The starting design is a 126-residue nanobody that sits against the helices of its target, an HPt domain-containing protein from Clostridia, using CDR1 and CDR3. All structures and outcomes here are computed predictions, not measurements. Numbering runs sequentially along each chain, rather than by an antibody scheme.

Target: MLDEEQMEEFRQMSRENLQAKLTELREDYAEMDEQVTFMLRSTGHHIRGVVRKKHERKLKELEELIQTVEKELQIR

Starting design: QVQLVESGGGLVQAGGSLRLSCAASGRPFSRYNVGWFRQAQGKEREFVATISSSGGTTYYTNSVKGRFTISRDDATNTVYLQMNSLKPEDTAIYYCAAYLSINSILSPSADEYDYWGQGTQVTVSS

Backbone model:
């Protein structure tokens, strides 16, 4: 779920700043995804559900942010 | 990956002061919300203080308000916990923890923090 304050910030950003933000968010997604992959390989799925669900939630939040910035760039 | 190393712990008399440091390596600390947690022997780990990635927001547990100050210096990738007017009940292992700032919400919950240091012992004698 996106923060209303965050969404308004995106709407007020320039195209250049939105493109920089998109690059930043994609890097964040890659870092979080790599962390999940490393944990799964190291534990063979013995990581408990709380930790796994937290990381899945964070990846989903990043995906939603990325999609929002992409959409904002498209309509400009 | 981010690696965190705490320092500055030790033995101090009640009423004294210590400054803990949390140095980060790997990625710039400026992208992370950073918190301090502590665990006394035989007790669950508890939240102490946290600071947002921008430095604009801080939260403290009630028992440390007015005595502890969290701050950050992004140029040196370091977060500090200044502990004043120390009491024996502040005795604990203090942990630095961080998580990537994705939204404007700053969490005091340990479950939200992805990276943890090894801890530094603080002992406050009567």
């Amino acid at each position: 779920m996106l923060d209303e304050e965050q969404m308004e910030e995106f709407r007020q950003m320039s195209r250049e700043n939105l493109q920089a933000k998109l690059t930043e968010l994609r890097e964040d997604y890659a870092e979080m995804d790599e962390q999940v992959t490393f944990m799964l390989r190291s534990t063979g799925h013995h990581i408990r559900g709380v930790v796994r669900k937290k990381h899945e939630r964070k990846l989903k939040e990043l995906e939603e942010l990325i999609q929002t910035v992409e959409k904002e760039l498209q309509i400009r | 990956q981010v690696q965190l190393v705490e320092s500055g712990g030790g033995l101090v008399q009640a009423g004294g002061s210590l400054r803990l440091s949390c140095a980060a390596s790997g990625r710039p600390f400026s992208r992370y919300n950073v918190g301090w947690f502590r665990q006394a022997q035989g007790k669950e780990r508890e939240f102490v203080a946290t600071i947002s990635s921008s430095g604009g927001t801080t939260y403290y547990t009630n028992s440390v308000k007015g005595r502890f100050t969290i701050s950050r210096d992004d140029a040196t990738n370091t977060v500090y916990l200044q502990m004043n007017s120390l009491k024996p009940e502040d005795t604990a292992i203090y942990y630095c923890a961080a998580y990537l700032s994705i939204n404007s919400i700053l969490s005091p919950s340990a479950d939200e923090y992805d990276y943890w240091g090894q801890g530094t012992q603080v002992t406050v004698s009567s």

CDR1 faces an acidic stretch of the target, with Arg27, Arg31 and Tyr32 meeting target Glu24, Asp28 and Glu31. In CDR3, Asp111, Glu112 and Asp114 engage a basic patch formed by target Lys54, Arg57 and Lys58. Binder Leu100 rests on target Asp28, Ile102 on target Lys58 and Leu62, and Tyr115 on target Gln35. Each mutant is made from, and compared with, the best design so far, the incumbent.

The first mutant is R27Y/S104N. Binder Arg27 forms salt bridges with target Asp28 and Glu31, while Ser104 grazes target Asp3. The way I see it, the pair is a predicted gain for binding, and it becomes the incumbent. Tyr27 lies across target Glu27, Asp28 and Glu31, hydrogen-bonding to Asp28 and the target backbone, while Asn104 makes only glancing contact. Binder Gln1 and Leu100 also reach target Glu31 and Met32, respectively. Broad ring packing may outweigh exposed salt bridges, though neither mutation is isolated.

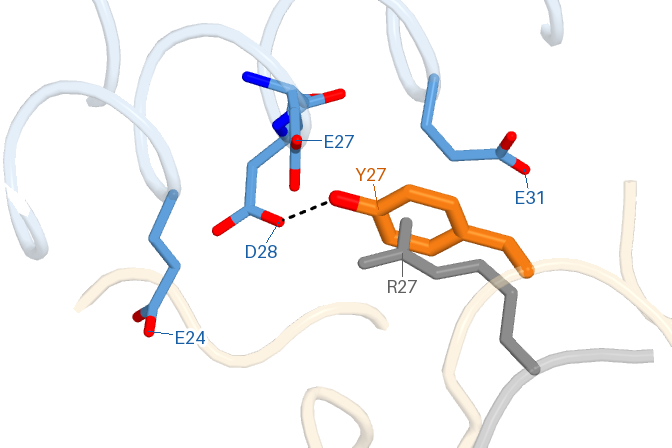
R27Y beside target Glu24, Glu27, Asp28 and Glu31, with the old side chain gray, the new one orange and target residues blue. These views use one predicted model apiece and draw its polar contacts as dashes; the discussion ignores those that don't recur across predictions.

Y27Q/Y99L/D111Y changes that ring, along with Tyr99, which brushes target Lys58, and Asp111, which has a backbone-mediated hydrogen bond with target Lys54. With these mutations, the binder is predicted to grip the target far worse. No reliable placement emerges. Glutamine offers less packing surface than tyrosine, and Tyr111 removes a negative charge beside the basic patch, so either could contribute.

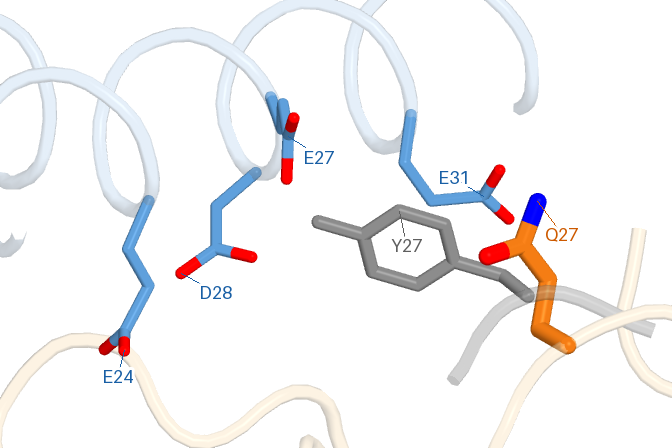
Y27Q overlaid on the incumbent's pose, near target Glu24, Glu27, Asp28 and Glu31.

I102L/N104L puts two leucines into CDR3. Ile102 lies against target Lys58, Glu61 and Leu62, and Asn104 skims target Asp3, Glu5 and Gln6. Our model suggests that the pair severely hinders recognition of the target. Leu102 keeps the same three partners, and Leu104 settles against target Glu5. A hydrophobic side chain may suit that polar surface poorly, but the contacts hardly explain so large a drop.

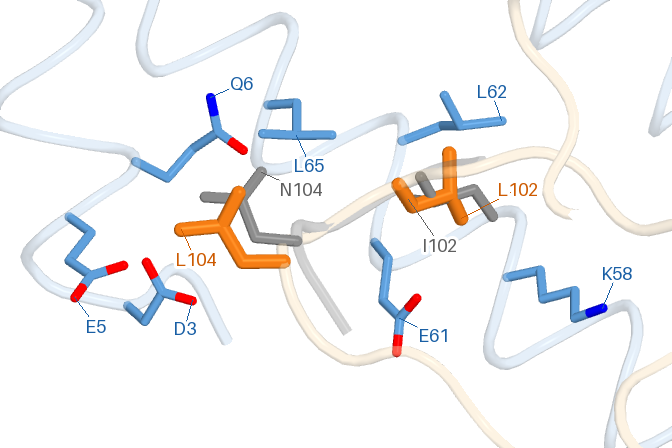
I102L/N104L with target Asp3, Glu5, Gln6, Lys58, Glu61, Leu62 and Leu65.

Y99D/N103L/E112G alters two residues at the fringe, Tyr99 near target Lys58 and Asn103 near target Glu61, plus Glu112, which pairs with target Arg57 and Lys58. All told, this mutant is expected to bind much more weakly. Its position on the target is uncertain. Glycine at 112 deletes two salt bridges and could loosen the loop, making it a plausible but unconfirmed cause.

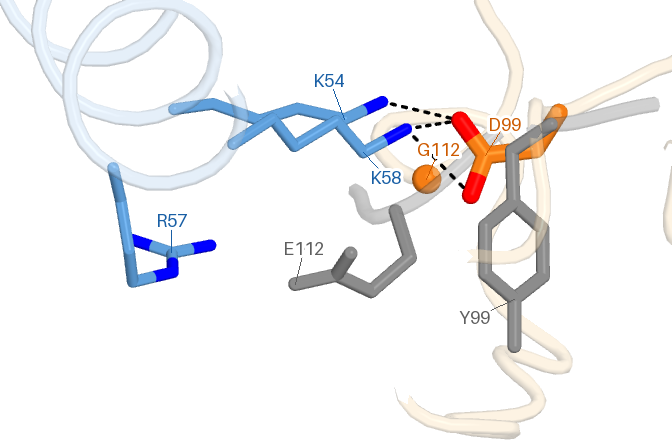
E112G and Y99D near target Lys54, Arg57 and Lys58.

Y99D alone replaces the ring that lightly touches target Lys58. Once it is introduced, the nanobody becomes a weaker binder in the prediction, although Asp99 forms a salt bridge with that lysine. Binder Glu112 and Asp114 already pair with it, so another acid may add little, while the ring may have supported the loop. The milder loss suggests that N103L, E112G or both added to the previous one.

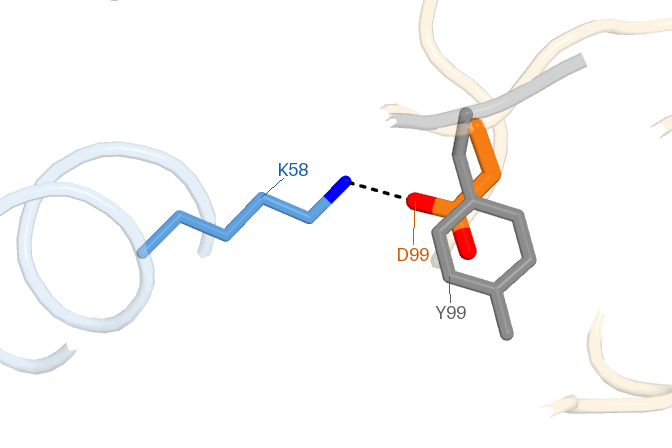
Y99D beside target Lys58.

R31N/Y32W changes neighbors in CDR1. Arg31 rests on target Glu24 and forms salt bridges with target Glu27 and Asp28, while Tyr32 hydrogen-bonds to target Glu31. The way I see it, this is a large predicted loss for binding. No convincing complex results. Asparagine lacks arginine's reach and charge, and tryptophan trades the hydroxyl for bulk, so both plausibly suit the acidic stretch less well.

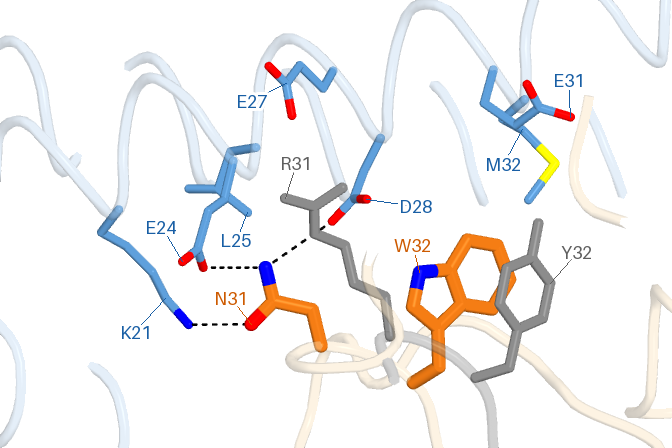
R31N/Y32W with target Lys21, Glu24, Leu25, Glu27, Asp28, Glu31 and Met32.

S54D/T57S/Y99E combines mutations at two CDR2 residues that have no lasting target contact with another at Tyr99, on the edge of target Lys58. With these, the modelled binder grips the target worse. The CDR2 positions remain unengaged, and Glu99 pairs with the lysine. This echoes Y99D and suggests that an acid is a poor trade for the ring, though CDR2 could contribute indirectly.

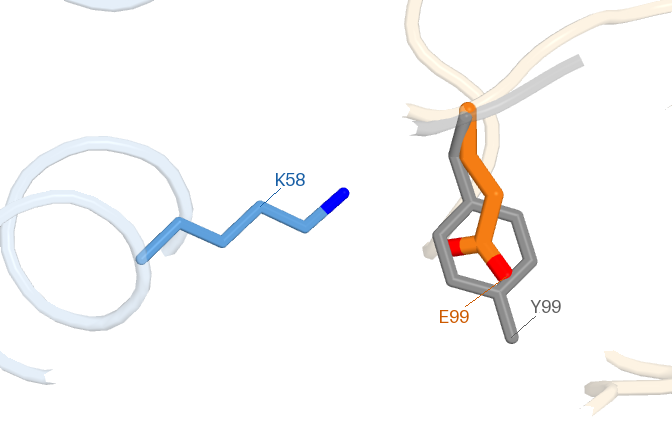
Y99E beside target Lys58.

I102V takes one carbon from the side chain that spans target Lys58, Glu61 and Leu62. Our model suggests that it hinders recognition of the target. Val102 reaches only the leucine. The likely cost is lost packing against the hydrocarbon stems of the two charged residues, which offer nonpolar surface despite their charged tips.

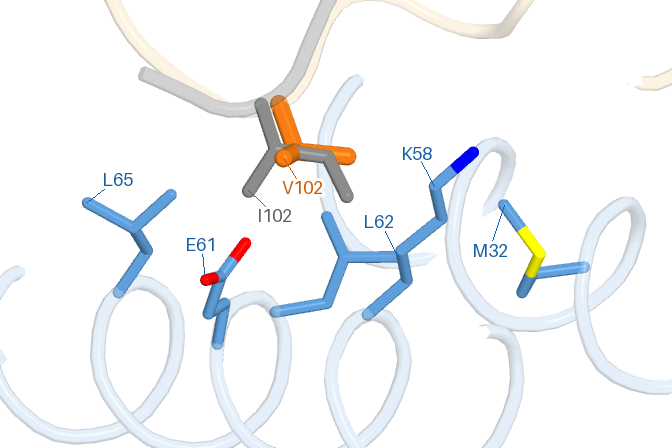
I102V with target Met32, Lys58, Glu61, Leu62 and Leu65.

R31H/I102R/Y115N changes Arg31 at the target's acidic stretch, Ile102 at target Lys58, Glu61 and Leu62, and Tyr115, which hydrogen-bonds to target Glu31 and leans on Gln35. All told, the mutant is predicted to bind far more weakly. It finds no dependable pose. Histidine is shorter than arginine and mostly neutral, and Arg102 would put positive charge near target Lys58, but the three effects cannot be separated.

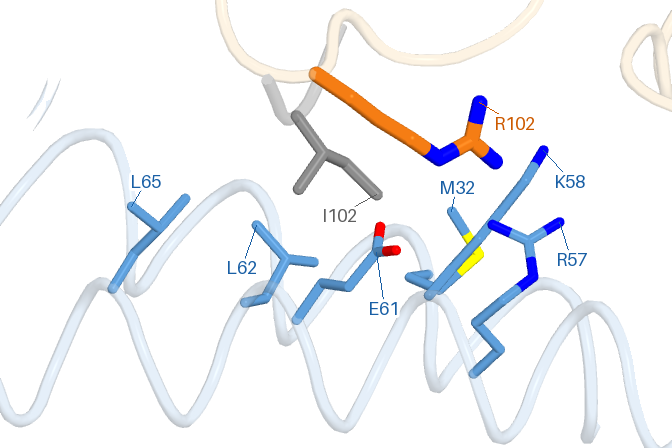
I102R overlaid on the incumbent's pose, with target Met32, Arg57, Lys58, Glu61, Leu62 and Leu65.

I102M places a longer, unbranched side chain where isoleucine meets target Lys58, Glu61 and Leu62. Once it is introduced, the binder is expected to be weaker. Met102 keeps the lysine and leucine but misses the glutamate. Binder Leu100 shifts from target Met32 to Leu62, and Tyr27 loses its bond to the backbone of target Glu27. Hydrophobicity alone appears insufficient here, and shape probably matters too.

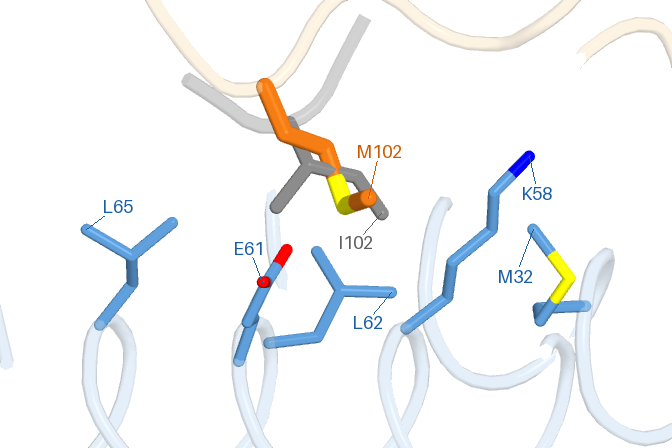
I102M with target Met32, Lys58, Glu61, Leu62 and Leu65.

I102Y offers an aromatic ring to the same three target residues, Lys58, Glu61 and Leu62. The way I see it, this is a gain in predicted binding, and the mutant takes over as incumbent. Tyr102 packs against all three and adds a hydrogen bond to Glu61, while binder Asn104 gains one to target Gln6. Tyrosine seems to suit this mixed surface, covering its nonpolar parts while giving the carboxylate a partner.

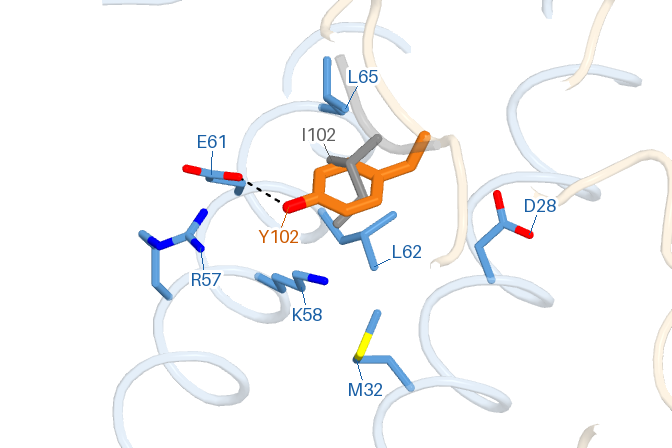
I102Y with target Asp28, Met32, Arg57, Lys58, Glu61, Leu62 and Leu65.

N104S/D111Q/D114E changes three polar residues. Asn104 bonds to target Gln6, Asp111 has its backbone-mediated bond with target Lys54, and Asp114 forms salt bridges with target Lys54 and Lys58. With this set, the binder is computed to grip the target much worse. Its placement becomes unreliable. Each swap looks modest, but together they remove a charge and alter three side-chain lengths, which may misalign the polar network.

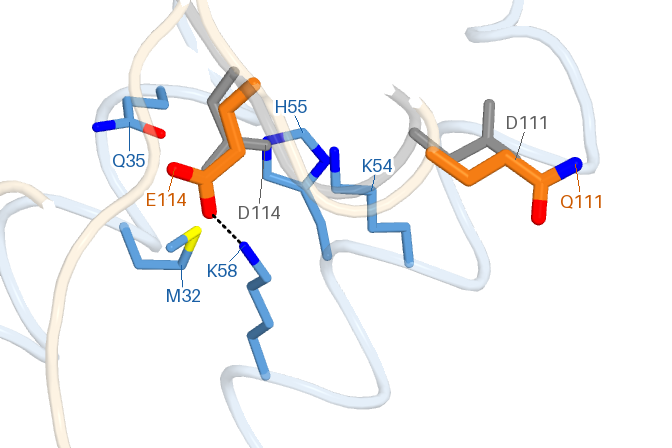
D114E and D111Q with target Met32, Gln35, Lys54, His55 and Lys58.

Y115G removes a CDR3 side chain that now hydrogen-bonds to target Glu31 and Gln35 and also rests on the latter. Our model suggests that it greatly hinders recognition of the target. No trustworthy pose remains. In this sequence, the loop may depend on the ring's contacts, or may tolerate glycine's flexibility poorly.

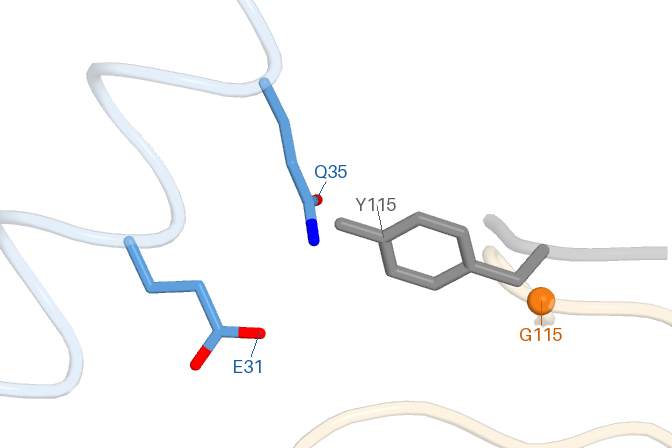
Y115G near target Glu31 and Gln35.

Y32M/D111N/D114F changes Tyr32, bonded to target Glu31, and both aspartates at the target's basic patch. All told, this mutant is predicted to bind much more weakly. Met32 of the binder has no stable contact, Asn111 keeps the backbone-mediated bond, and Phe114 packs against target Gln35, Met39 and His55. Binder Tyr102 reaches target Leu65, but Glu112 loses its backbone-mediated bond with target Lys58. The extra packing apparently cannot repay the lost salt bridges and hydrogen bonds.

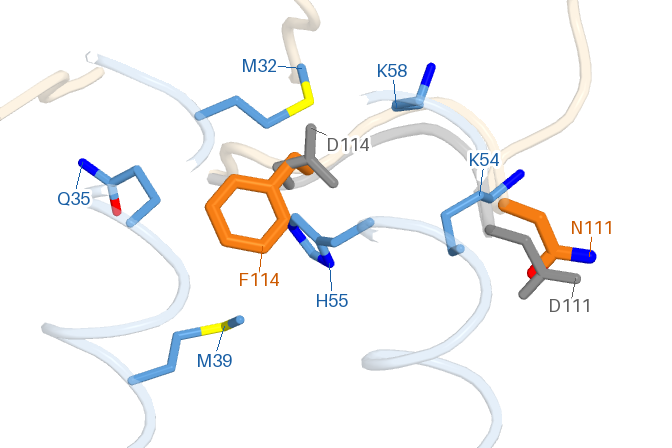
D114F and D111N with target Met32, Gln35, Met39, Lys54, His55 and Lys58.

S101A/I105S/Y115G again removes the ring at target Glu31 and Gln35, and changes two CDR3 residues with no persistent target contact. Once these mutations are introduced, the nanobody becomes a tighter binder in the prediction, and the new incumbent. None of the three new residues steadily touches the target, so contacts do not explain the gain. Since Y115G alone fares so badly, S101A, I105S or both must change its context, perhaps through the loop's preferred shape.

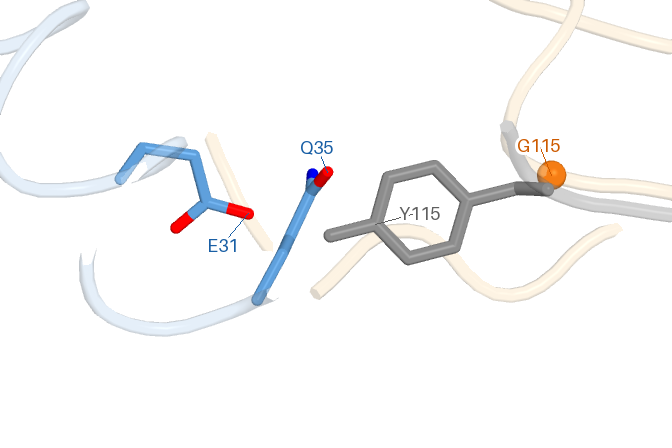
Y115G, within the triple mutant, near target Glu31 and Gln35.

Y102D substitutes a short acid for the ring that covers target Lys58, Glu61 and Leu62 and bonds to Glu61. The way I see it, this is a major loss for modelled binding. The binder no longer has a well-defined position. Aspartate cannot supply the same packing, and its charge would sit near a target glutamate and leucine, probably outweighing any attraction to the lysine.

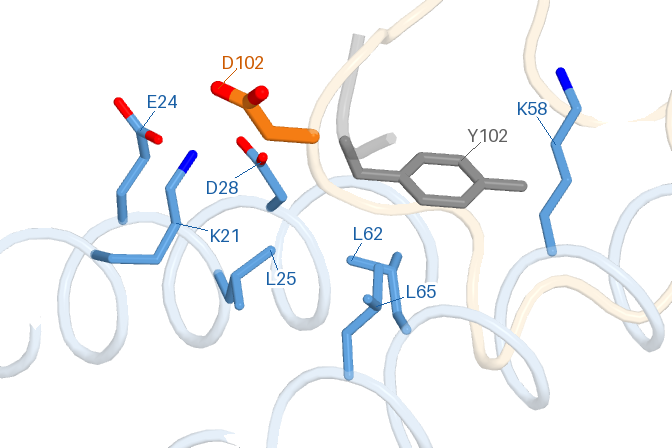
Y102D overlaid on the incumbent's pose, with target Lys21, Glu24, Leu25, Asp28, Lys58, Leu62 and Leu65.

Y27D/R31K/Y102Q changes Tyr27 on the target's acidic stretch, Arg31 at target Glu24 and Asp28, and Tyr102 over target Lys58, Glu61 and Leu62. With all three, the binder is expected to grip the target far worse. No credible pose is found. Two packing rings disappear at once, and Asp27 of the binder would face like charges. Lysine preserves the charge at 31, but its own effect is unknown.

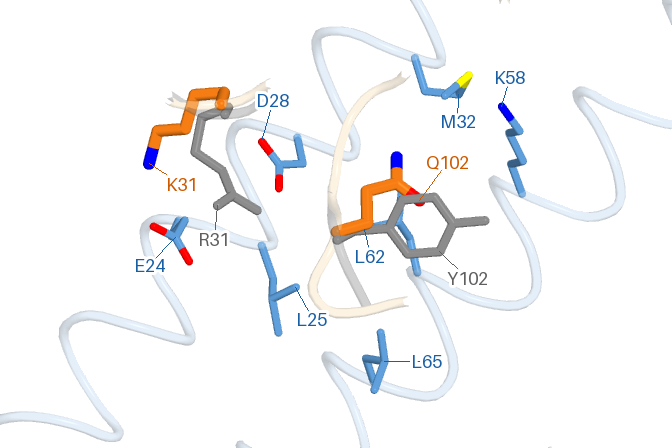
Y102Q and R31K overlaid on the incumbent's pose, with target Glu24, Leu25, Asp28, Met32, Lys58, Leu62 and Leu65.

Y27K/E112D replaces the ring on target Glu27 and Glu31 and shortens the acid that bridges target Arg57 and Lys58. Our model suggests that the pair hinders recognition of the target. Lys27 forms salt bridges with target Glu31 and Glu34, while Asp112 keeps its salt bridge only to Arg57. Binder Tyr32 and Tyr102 gain contacts, but Gln1, Asn104 and Asp111 each lose a hydrogen bond. Lost ring packing and shorter reach are both plausible costs.

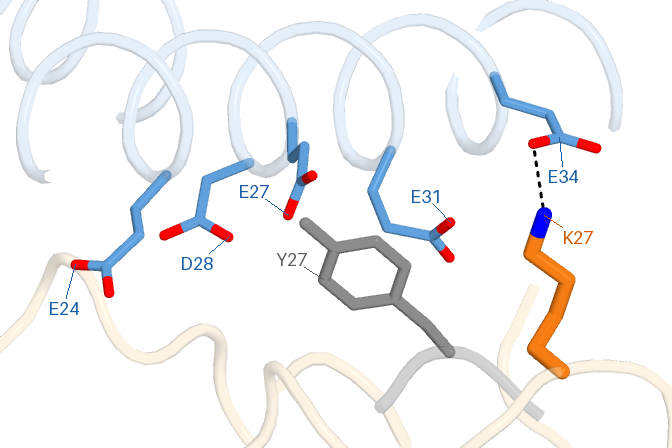
Y27K with target Glu24, Glu27, Asp28, Glu31 and Glu34.

N104R lengthens and charges a residue that now hydrogen-bonds to target Gln6 and Glu9. All told, the mutant is predicted to bind more weakly. Arg104 bonds to and packs against Gln6 and forms a salt bridge with Glu9. Although binder Gln1, Tyr27 and Arg31 also gain contacts, Leu100 leaves target Glu31 and Met32, and Glu112 loses its salt bridge to target Lys58. The longer side chain may shift the binder at the expense of central contacts.

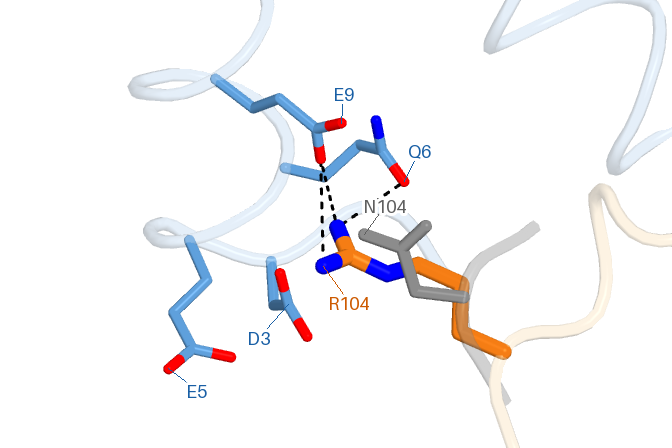
N104R with target Asp3, Glu5, Gln6 and Glu9.

The best design overall is R27Y/S101A/I102Y/S104N/I105S/Y115G. Its predicted binding is far better than that of the starting design, though confidence in the modelled interface is only moderate.

Final design: QVQLVESGGGLVQAGGSLRLSCAASGYPFSRYNVGWFRQAQGKEREFVATISSSGGTTYYTNSVKGRFTISRDDATNTVYLQMNSLKPEDTAIYYCAAYLAYNNSLSPSADEYDGWGQGTQVTVSS

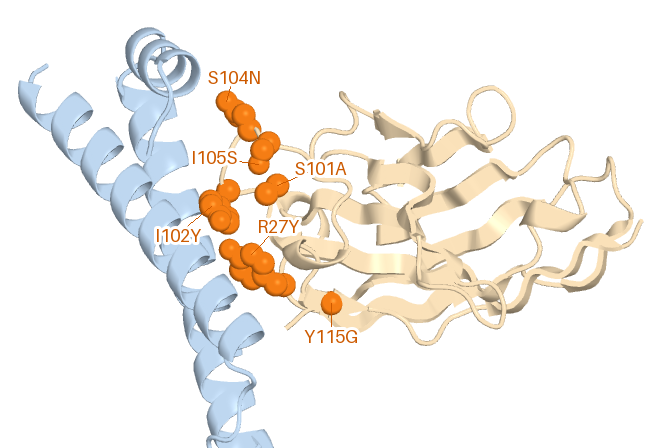
The whole final complex, with the target pale blue, the binder pale orange and side chains that differ from the start as orange spheres.

For this target, the predictions favor rings lying across charged helical surfaces, flanked by complementary charges. The clearest case is binder position 102, where tyrosine covers target Lys58, Glu61 and Leu62 and adds a hydrogen bond, while valine, methionine and especially aspartate fall short. Tyrosine at 27 and arginine at 31 suit the acidic stretch from target Glu24 to Glu31, and Asp111, Glu112 and Asp114 suit the basic patch, though all of that evidence comes from combined mutations. Binder Leu100, never mutated, packs against target Asp28, Glu31 and Met32, and a compact, neutral asparagine at 104 serves target Gln6 and Glu9.

The predictions disfavor stripping away those rings or acids, and adding a charge simply because a partner is nearby: acids at 99 and arginine at 104 all form new salt bridges in designs that fare worse. They also disfavor glycine at 115 on its own, and favor it only in the company of Ala101 and Ser105, so those three are best carried forward together.